User: The target is a polyketide cyclase from Actinomycetota, possibly just one domain of it, and the binder is a 73-residue minibinder.

Target sequence: MARYLTSIESKATADDAFDLIADFSRITAWDPGVVSGKRLDDGPIAVGSRFEVLSAVGPRRIPLTYEVLEWDRPHRAVLQARTRDFTSYDVITVADLAGSGSEVTYEANLNLHGVRRLADPLLRVALQIIGRRAESGIRRALKDQVRS

Starting binder: QEEEELEEEAEEELAPFDEDESASFFAGIGYLVVEEVVEEARAKGMSDETIRKIVKLIVEAVKLIIALIKLLD

What is the site like?

Model: Target helices supply a hydrophobic surface from Val115 to Ile130, next to strand residues Val57, Ile62 and Phe86. Its charged residues include Arg60, Asp85, Arg116, Arg132 and Arg133. All structures and effects here are computed predictions, not measurements.

User: Each round swaps binder residues in the best design so far. Is p.Ala27Gly, p.Glu36Arg, p.Leu68Met plus p.Leu72Met worth pursuing?

Model: Not for binding, which is predicted to be unchanged, so the starting design stays. Arg36 trades a salt bridge with target Arg132 for a like-charge encounter but still touches target Ile129. Both methionines meet target Val115, and Gly27 makes no steady contact.

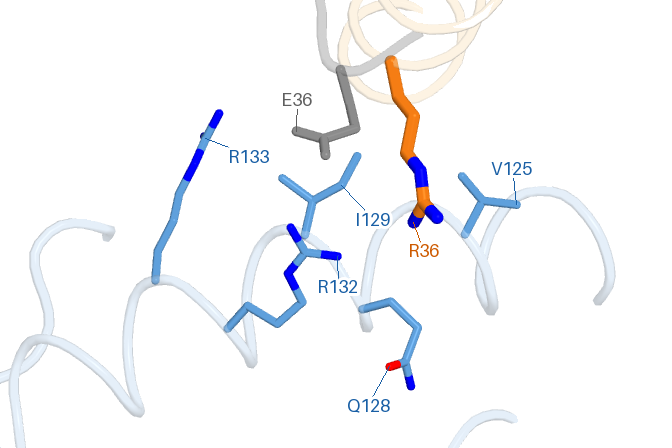
Binder swap p.Glu36Arg near target Ile129 and Arg132, with the old side chain gray, the new one orange and target residues blue. Throughout, dashed lines are the polar contacts of just the one model drawn; some don't hold up in repeat predictions, and the text doesn't count them.

User: True or false: p.Ile69Phe would boost affinity.

Model: False; predicted affinity goes down. The ring meets target Val115 and Arg116 just as isoleucine does, so the contacts don't explain the drop.

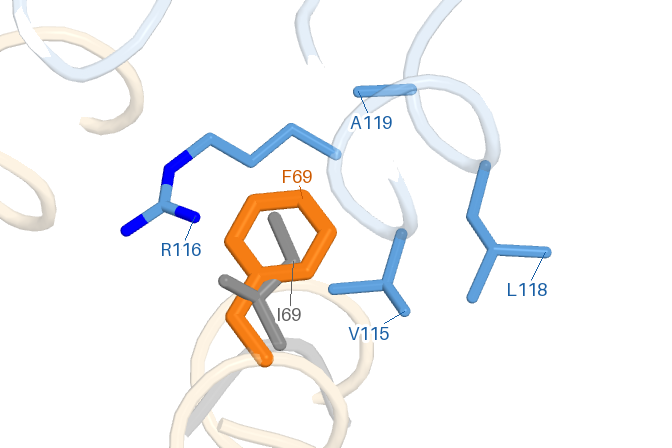
Swap p.Ile69Phe beside target Val115 and Arg116.

User: Is binding enhanced by p.Ala15Leu, p.Phe25Met, p.Ile29Arg and p.Glu35Lys together?

Model: No, predicted binding is greatly diminished, with no reliable placement of the binder. Ile29 normally nestles among target Val57, Leu122, Leu123 and Ala126. Burying a charge there is a plausible cause, though untested alone.

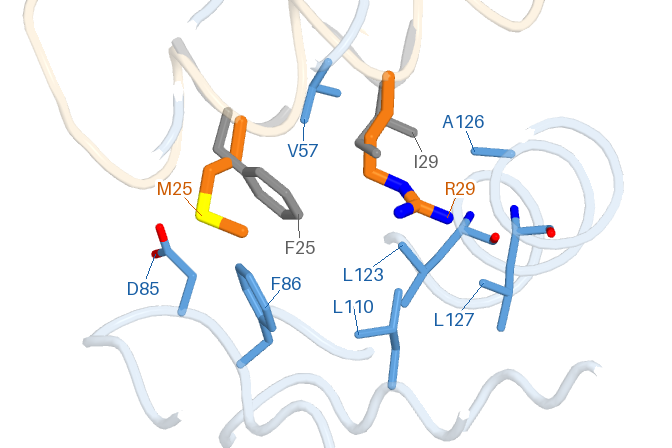
Swaps p.Ile29Arg and p.Phe25Met, laid onto the earlier design's pose, near target Val57, Phe86 and Leu123.

User: Indicate whether p.Ile29Leu raises, lowers or preserves binding.

Model: It raises predicted binding, and this becomes the best design so far. Leucine keeps the same hydrophobic target partners. Its branch lies farther from the backbone, which may suit the pocket or the binder's second helix better.

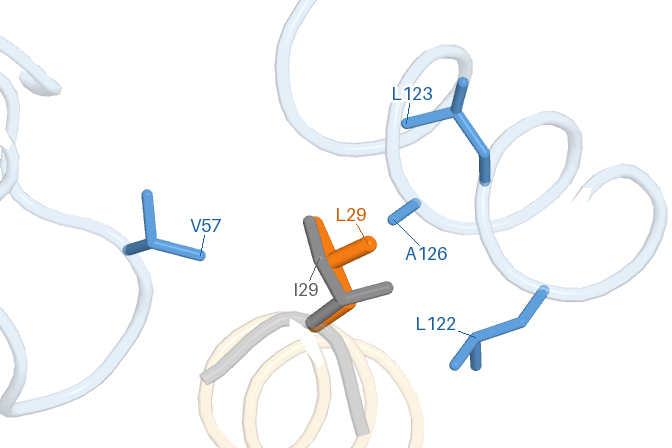
Swap p.Ile29Leu among target Val57, Leu122, Leu123 and Ala126.

User: Are p.Glu11Ala, p.Ala27Thr, p.Gly28Leu and p.Leu32Phe likely to hurt the interaction?

Model: Yes, the predicted loss is large. Ala11 cannot form the salt bridge to target Arg60, and hydrogen bonds to target Arg60 and Asp85 vanish. Leu28 and Phe32 both press against target Val57, so their bulk may displace those polar contacts.

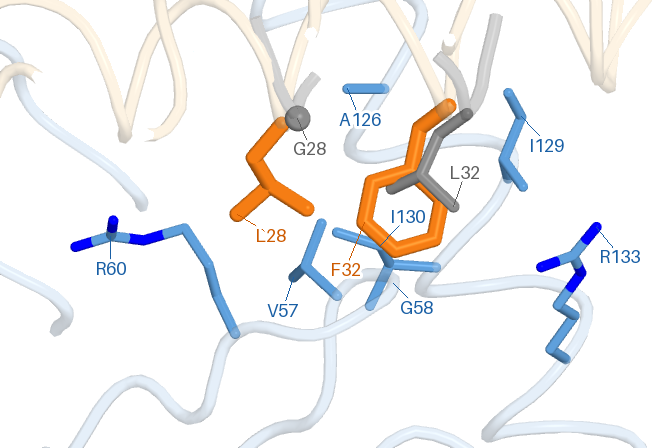
Swaps p.Leu32Phe and p.Gly28Leu near target Val57 and Ile130.

User: Do p.Gly30Trp, p.Ile65Met, p.Leu68Tyr and p.Leu72Val give better affinity?

Model: No, far poorer predicted affinity. In the third helix, Met65, Tyr68 and Val72 all reach the target. But Trp30 now leans on target Leu122 while binder Val62 loses it, suggesting crowding where glycine leaves room.

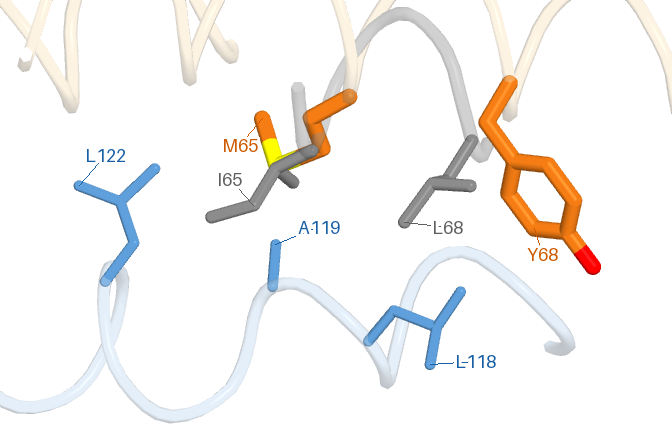
Swaps p.Ile65Met and p.Leu68Tyr beside target Leu118, Ala119 and Leu122.

User: Is p.Gly30Tyr alone worth pursuing?

Model: No, it is predicted to bind worse. Like glycine, tyrosine only grazes target Leu122, yet binder Glu11, Leu14 and Asp18 all lose their bonds to target Arg60. The ring may disturb how the binder's helices sit.

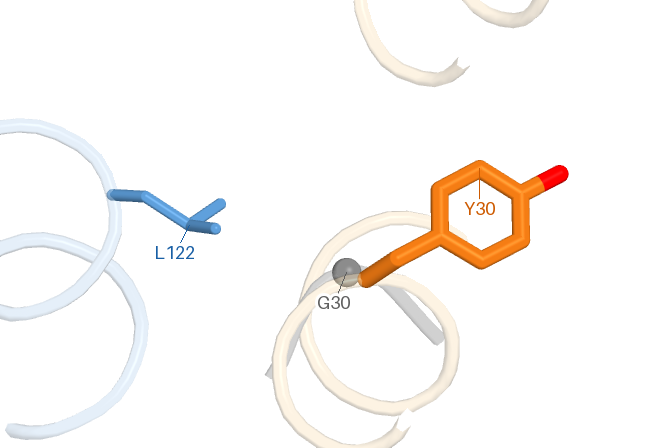
Swap p.Gly30Tyr near target Leu122.

User: True or false: p.Ala15Asn, p.Ser24Glu, p.Gly28Asp and p.Leu29Val would boost affinity.

Model: False; computed affinity falls. Asn15, Glu24 and Asp28 engage target Arg60, but its original bonds to the first helix disappear. The shorter Val29 also loses target Val57 and Ala126. Either change could contribute.

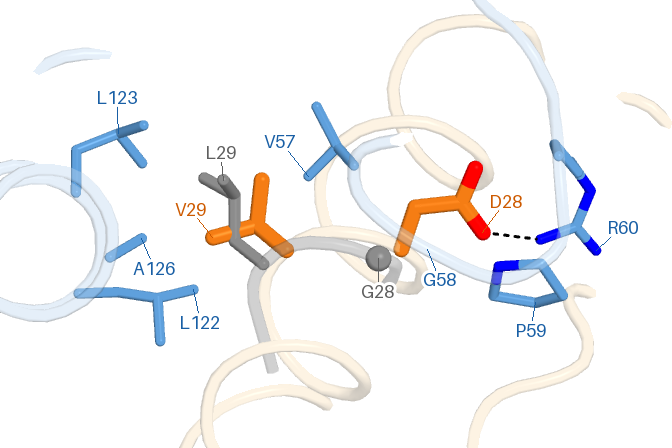
Swaps p.Leu29Val and p.Gly28Asp near target Val57, Arg60 and Leu122.

User: Is binding enhanced by p.Phe25Tyr?

Model: No, it is essentially unaltered in the prediction, so Phe25 stays. Tyrosine keeps the ring against target Ile62 and Phe86 and also reaches target Val57. The hydroxyl seems tolerated.

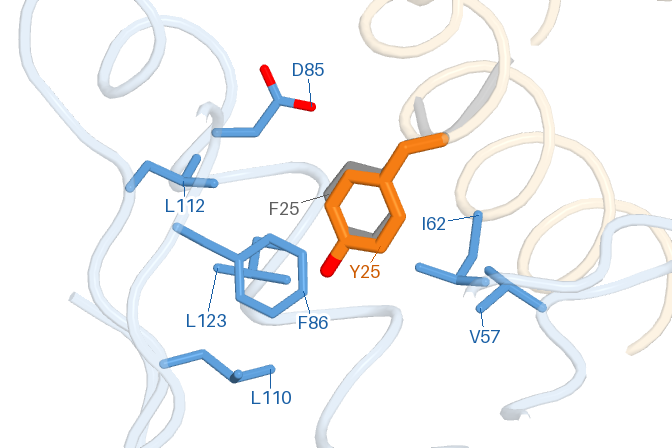
Swap p.Phe25Tyr among target Val57, Ile62 and Phe86.

User: Do p.Glu11Val, p.Glu35Tyr, p.Glu36Ile and p.Ile69Val raise, lower or preserve binding?

Model: They lower predicted binding sharply, and the binder shifts position. Replacing the glutamates removes salt bridges to target Arg60 and Arg133, while Val69 largely withdraws from target Val115. New hydrophobic contacts from Tyr35 and Ile36 apparently cannot compensate.

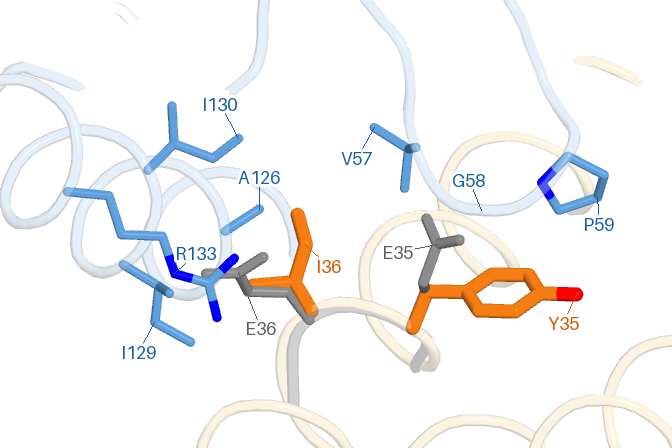
Swaps p.Glu36Ile and p.Glu35Tyr, with the old binder laid onto the new pose, near target Pro59, Ile129 and Arg133.

User: Would p.Ala15Lys, p.Glu19Asp, p.Leu32Val and p.Glu60Asn hurt the interaction?

Model: No, it is expected to stay about the same, and none is kept. Val32 retains target Val57 and Ile130, exchanging target Gly58 for Ile129. The other swaps make little or no target contact.

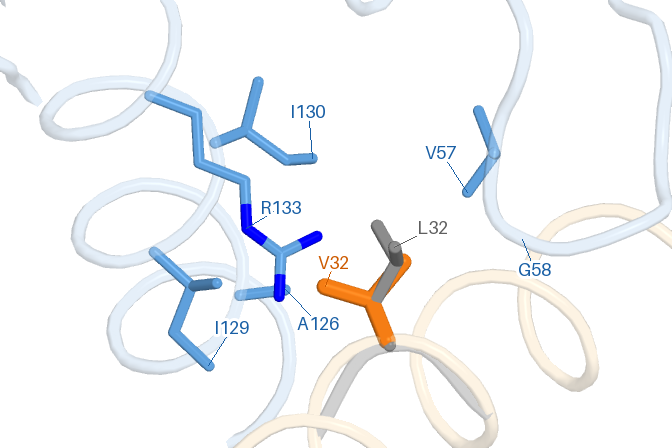
Swap p.Leu32Val near target Val57, Ile129 and Ile130.

User: Do p.Glu21Lys, p.Phe25Glu, p.Glu35Asn and p.Leu68Tyr give better affinity?

Model: No, predicted affinity is much poorer. Glu25 loses target Phe86 and puts a negative charge near target Asp85, while Asn35 gives up the salt bridge to target Arg133. Both are plausible culprits; Lys21 and Tyr68 hardly engage the target.

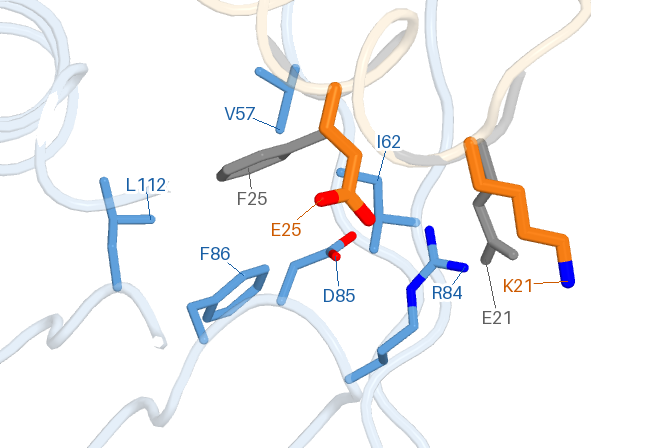
Swaps p.Phe25Glu and p.Glu21Lys near target Ile62, Asp85 and Phe86.

User: Is p.Gly30Phe worth pursuing?

Model: No, it is modelled to bind far worse. The ring merely brushes target Leu122, while binder Leu14 loses its backbone hydrogen bond to target Arg60 and binder Tyr31 leaves target Gly58. As with tyrosine, there seems to be too little room.

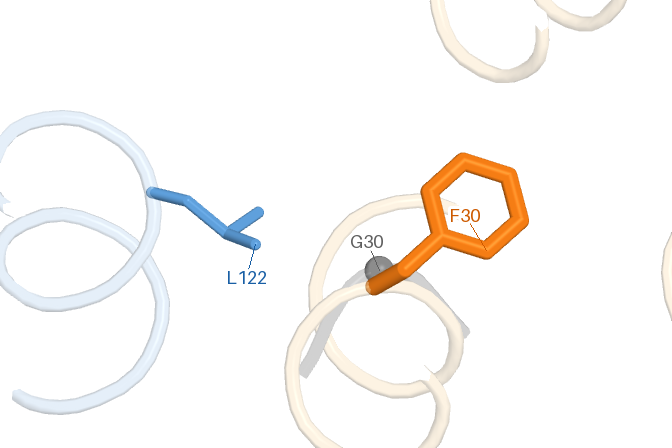
Swap p.Gly30Phe near target Leu122.

User: True or false: p.Leu68Tyr alone would boost affinity.

Model: False; predicted affinity stays level, and Leu68 remains. Either side chain only skims target Leu118, so this swap probably doesn't drive the losses in the earlier rounds containing it.

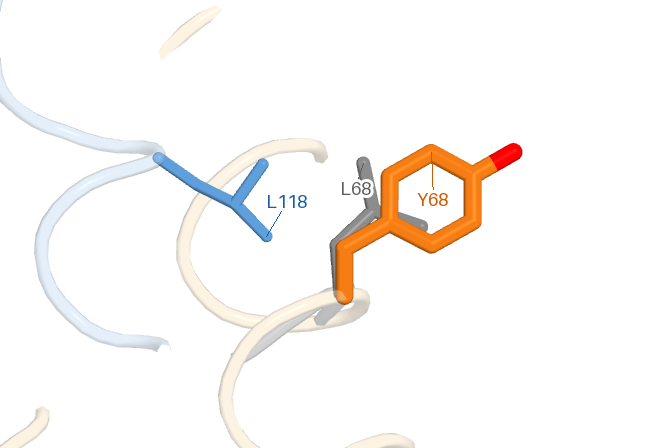
Swap p.Leu68Tyr near target Leu118.

User: Is binding enhanced by p.Phe25Tyr, p.Leu32His, p.Glu35Tyr and p.Asp73Arg?

Model: No, predicted binding drops steeply, and no dependable complex emerges. Tyr25 is tolerated alone, so suspicion falls elsewhere. His32 brings polarity to a hydrophobic patch, Tyr35 removes an acid, and Arg73 reverses the charge that pairs with target Arg84 and Arg116.

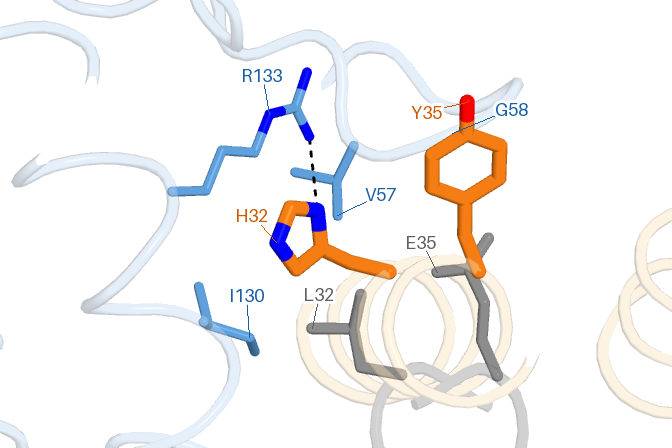
Swaps p.Leu32His and p.Glu35Tyr near target Val57, Ile130 and Arg133.

User: Do p.Glu7Ile, p.Ser22Thr, p.Leu32Ile and p.Ile54Ser raise, lower or preserve binding?

Model: They raise predicted binding, and all join Leu29 in the best design so far. Thr22 keeps the hydrogen bond to target Asp85 and adds close packing there. Ile32 sits against target Val57, Ile129 and Ile130, though valine reaches these too in a round with no gain. Ile7 and Ser54 make no steady target contact, and no single swap can be credited.

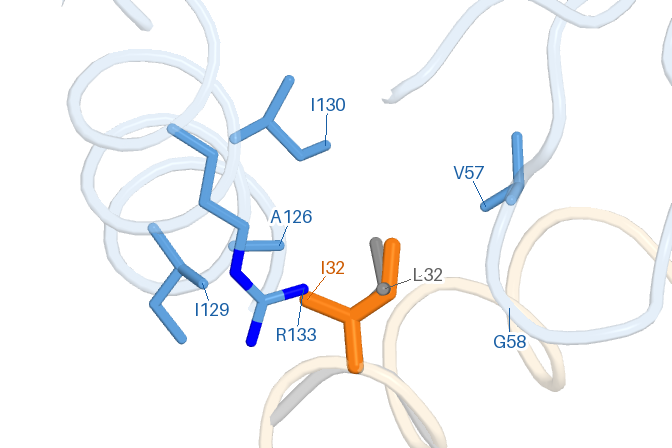
Swap p.Leu32Ile near target Val57, Ile129 and Ile130.

User: Are p.Glu21Tyr, p.Gly28Met, p.Val33Met and p.Ile65Val likely to hurt?

Model: Yes, the prediction is much worse. Met28 reaches target Val57 while binder Phe25 and Leu29 lose it, as though pushed aside. Met33 trades target Ala126 for Leu122, Val65 keeps target Ala119, and Tyr21 remains peripheral.

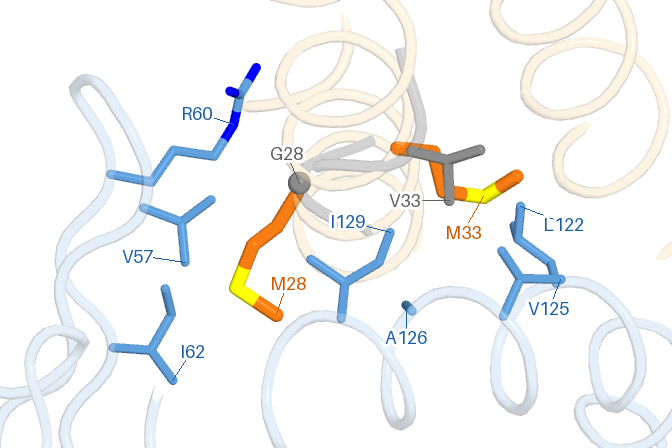
Swaps p.Val33Met and p.Gly28Met near target Val57, Leu122 and Val125.

User: Do p.Glu11Leu, p.Leu14Phe, p.Gly30Asp and p.Glu36Phe give better affinity?

Model: No, far poorer computed affinity. Leu11 and Phe14 lose the bonds to target Arg60. Phe36 keeps target Ile129 but forfeits salt bridges to target Arg132 and Arg133. Asp30 also puts a charge near target Leu122, so several causes are possible.

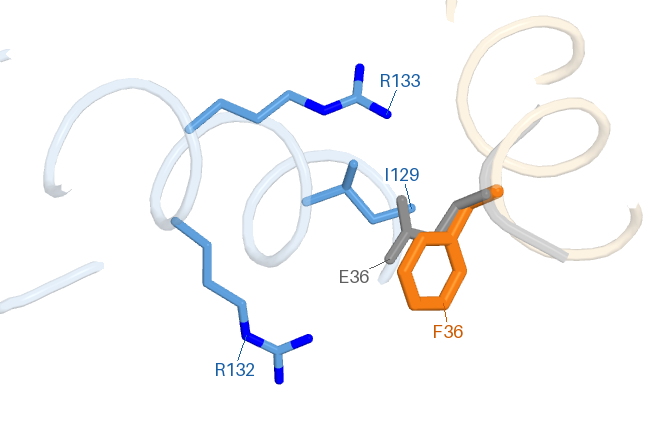
Swap p.Glu36Phe near target Ile129, Arg132 and Arg133.

User: Which design is best overall?

Model: The one carrying p.Glu7Ile, p.Ser22Thr, p.Ile29Leu, p.Leu32Ile and p.Ile54Ser. It is predicted to bind better than the start, with a confidently modelled interface.

Final binder: QEEEELIEEAEEELAPFDEDETASFFAGLGYIVVEEVVEEARAKGMSDETIRKSVKLIVEAVKLIIALIKLLD

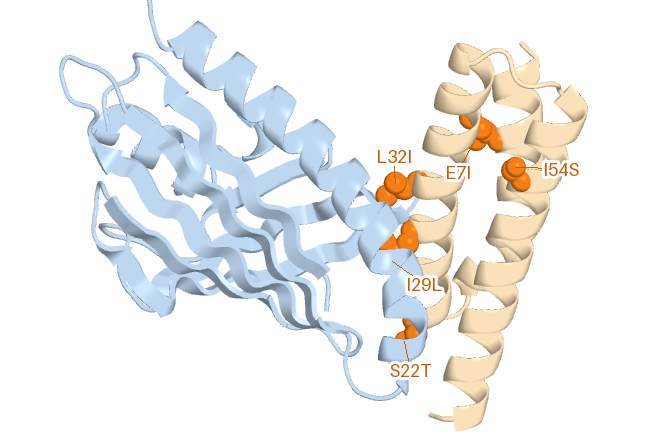
The whole final complex, with the target pale blue, the binder pale orange and side chains that differ from the start as orange spheres.

User: What does this target want from a binder?

Model: The predictions favor a hydrophobic second helix: an aromatic ring at 25 against target Ile62 and Phe86, leucine at 29 beside target Leu122 and Leu123, and an aliphatic residue at 32 against target Val57 and Ile130. Binder Phe26, Tyr31 and Val33 complete that face, while Ile65, Ile69 and Leu72 cover the target from Val115 to Ala119.

Around this, they favor keeping binder acids facing target arginines: Glu11 and Asp18 at Arg60, Glu35 and Glu36 at Arg132 and Arg133, and Asp73 at Arg84 and Arg116. That evidence comes from combined swaps, and one combination tolerates arginine at 36. Binder Thr22 supplies a hydrogen bond to target Asp85.

They argue against aromatic rings at binder position 30 and phenylalanine at 69. Less certainly, since these never appear alone, they disfavor replacing Gly28 or putting a charge at 25 or 29.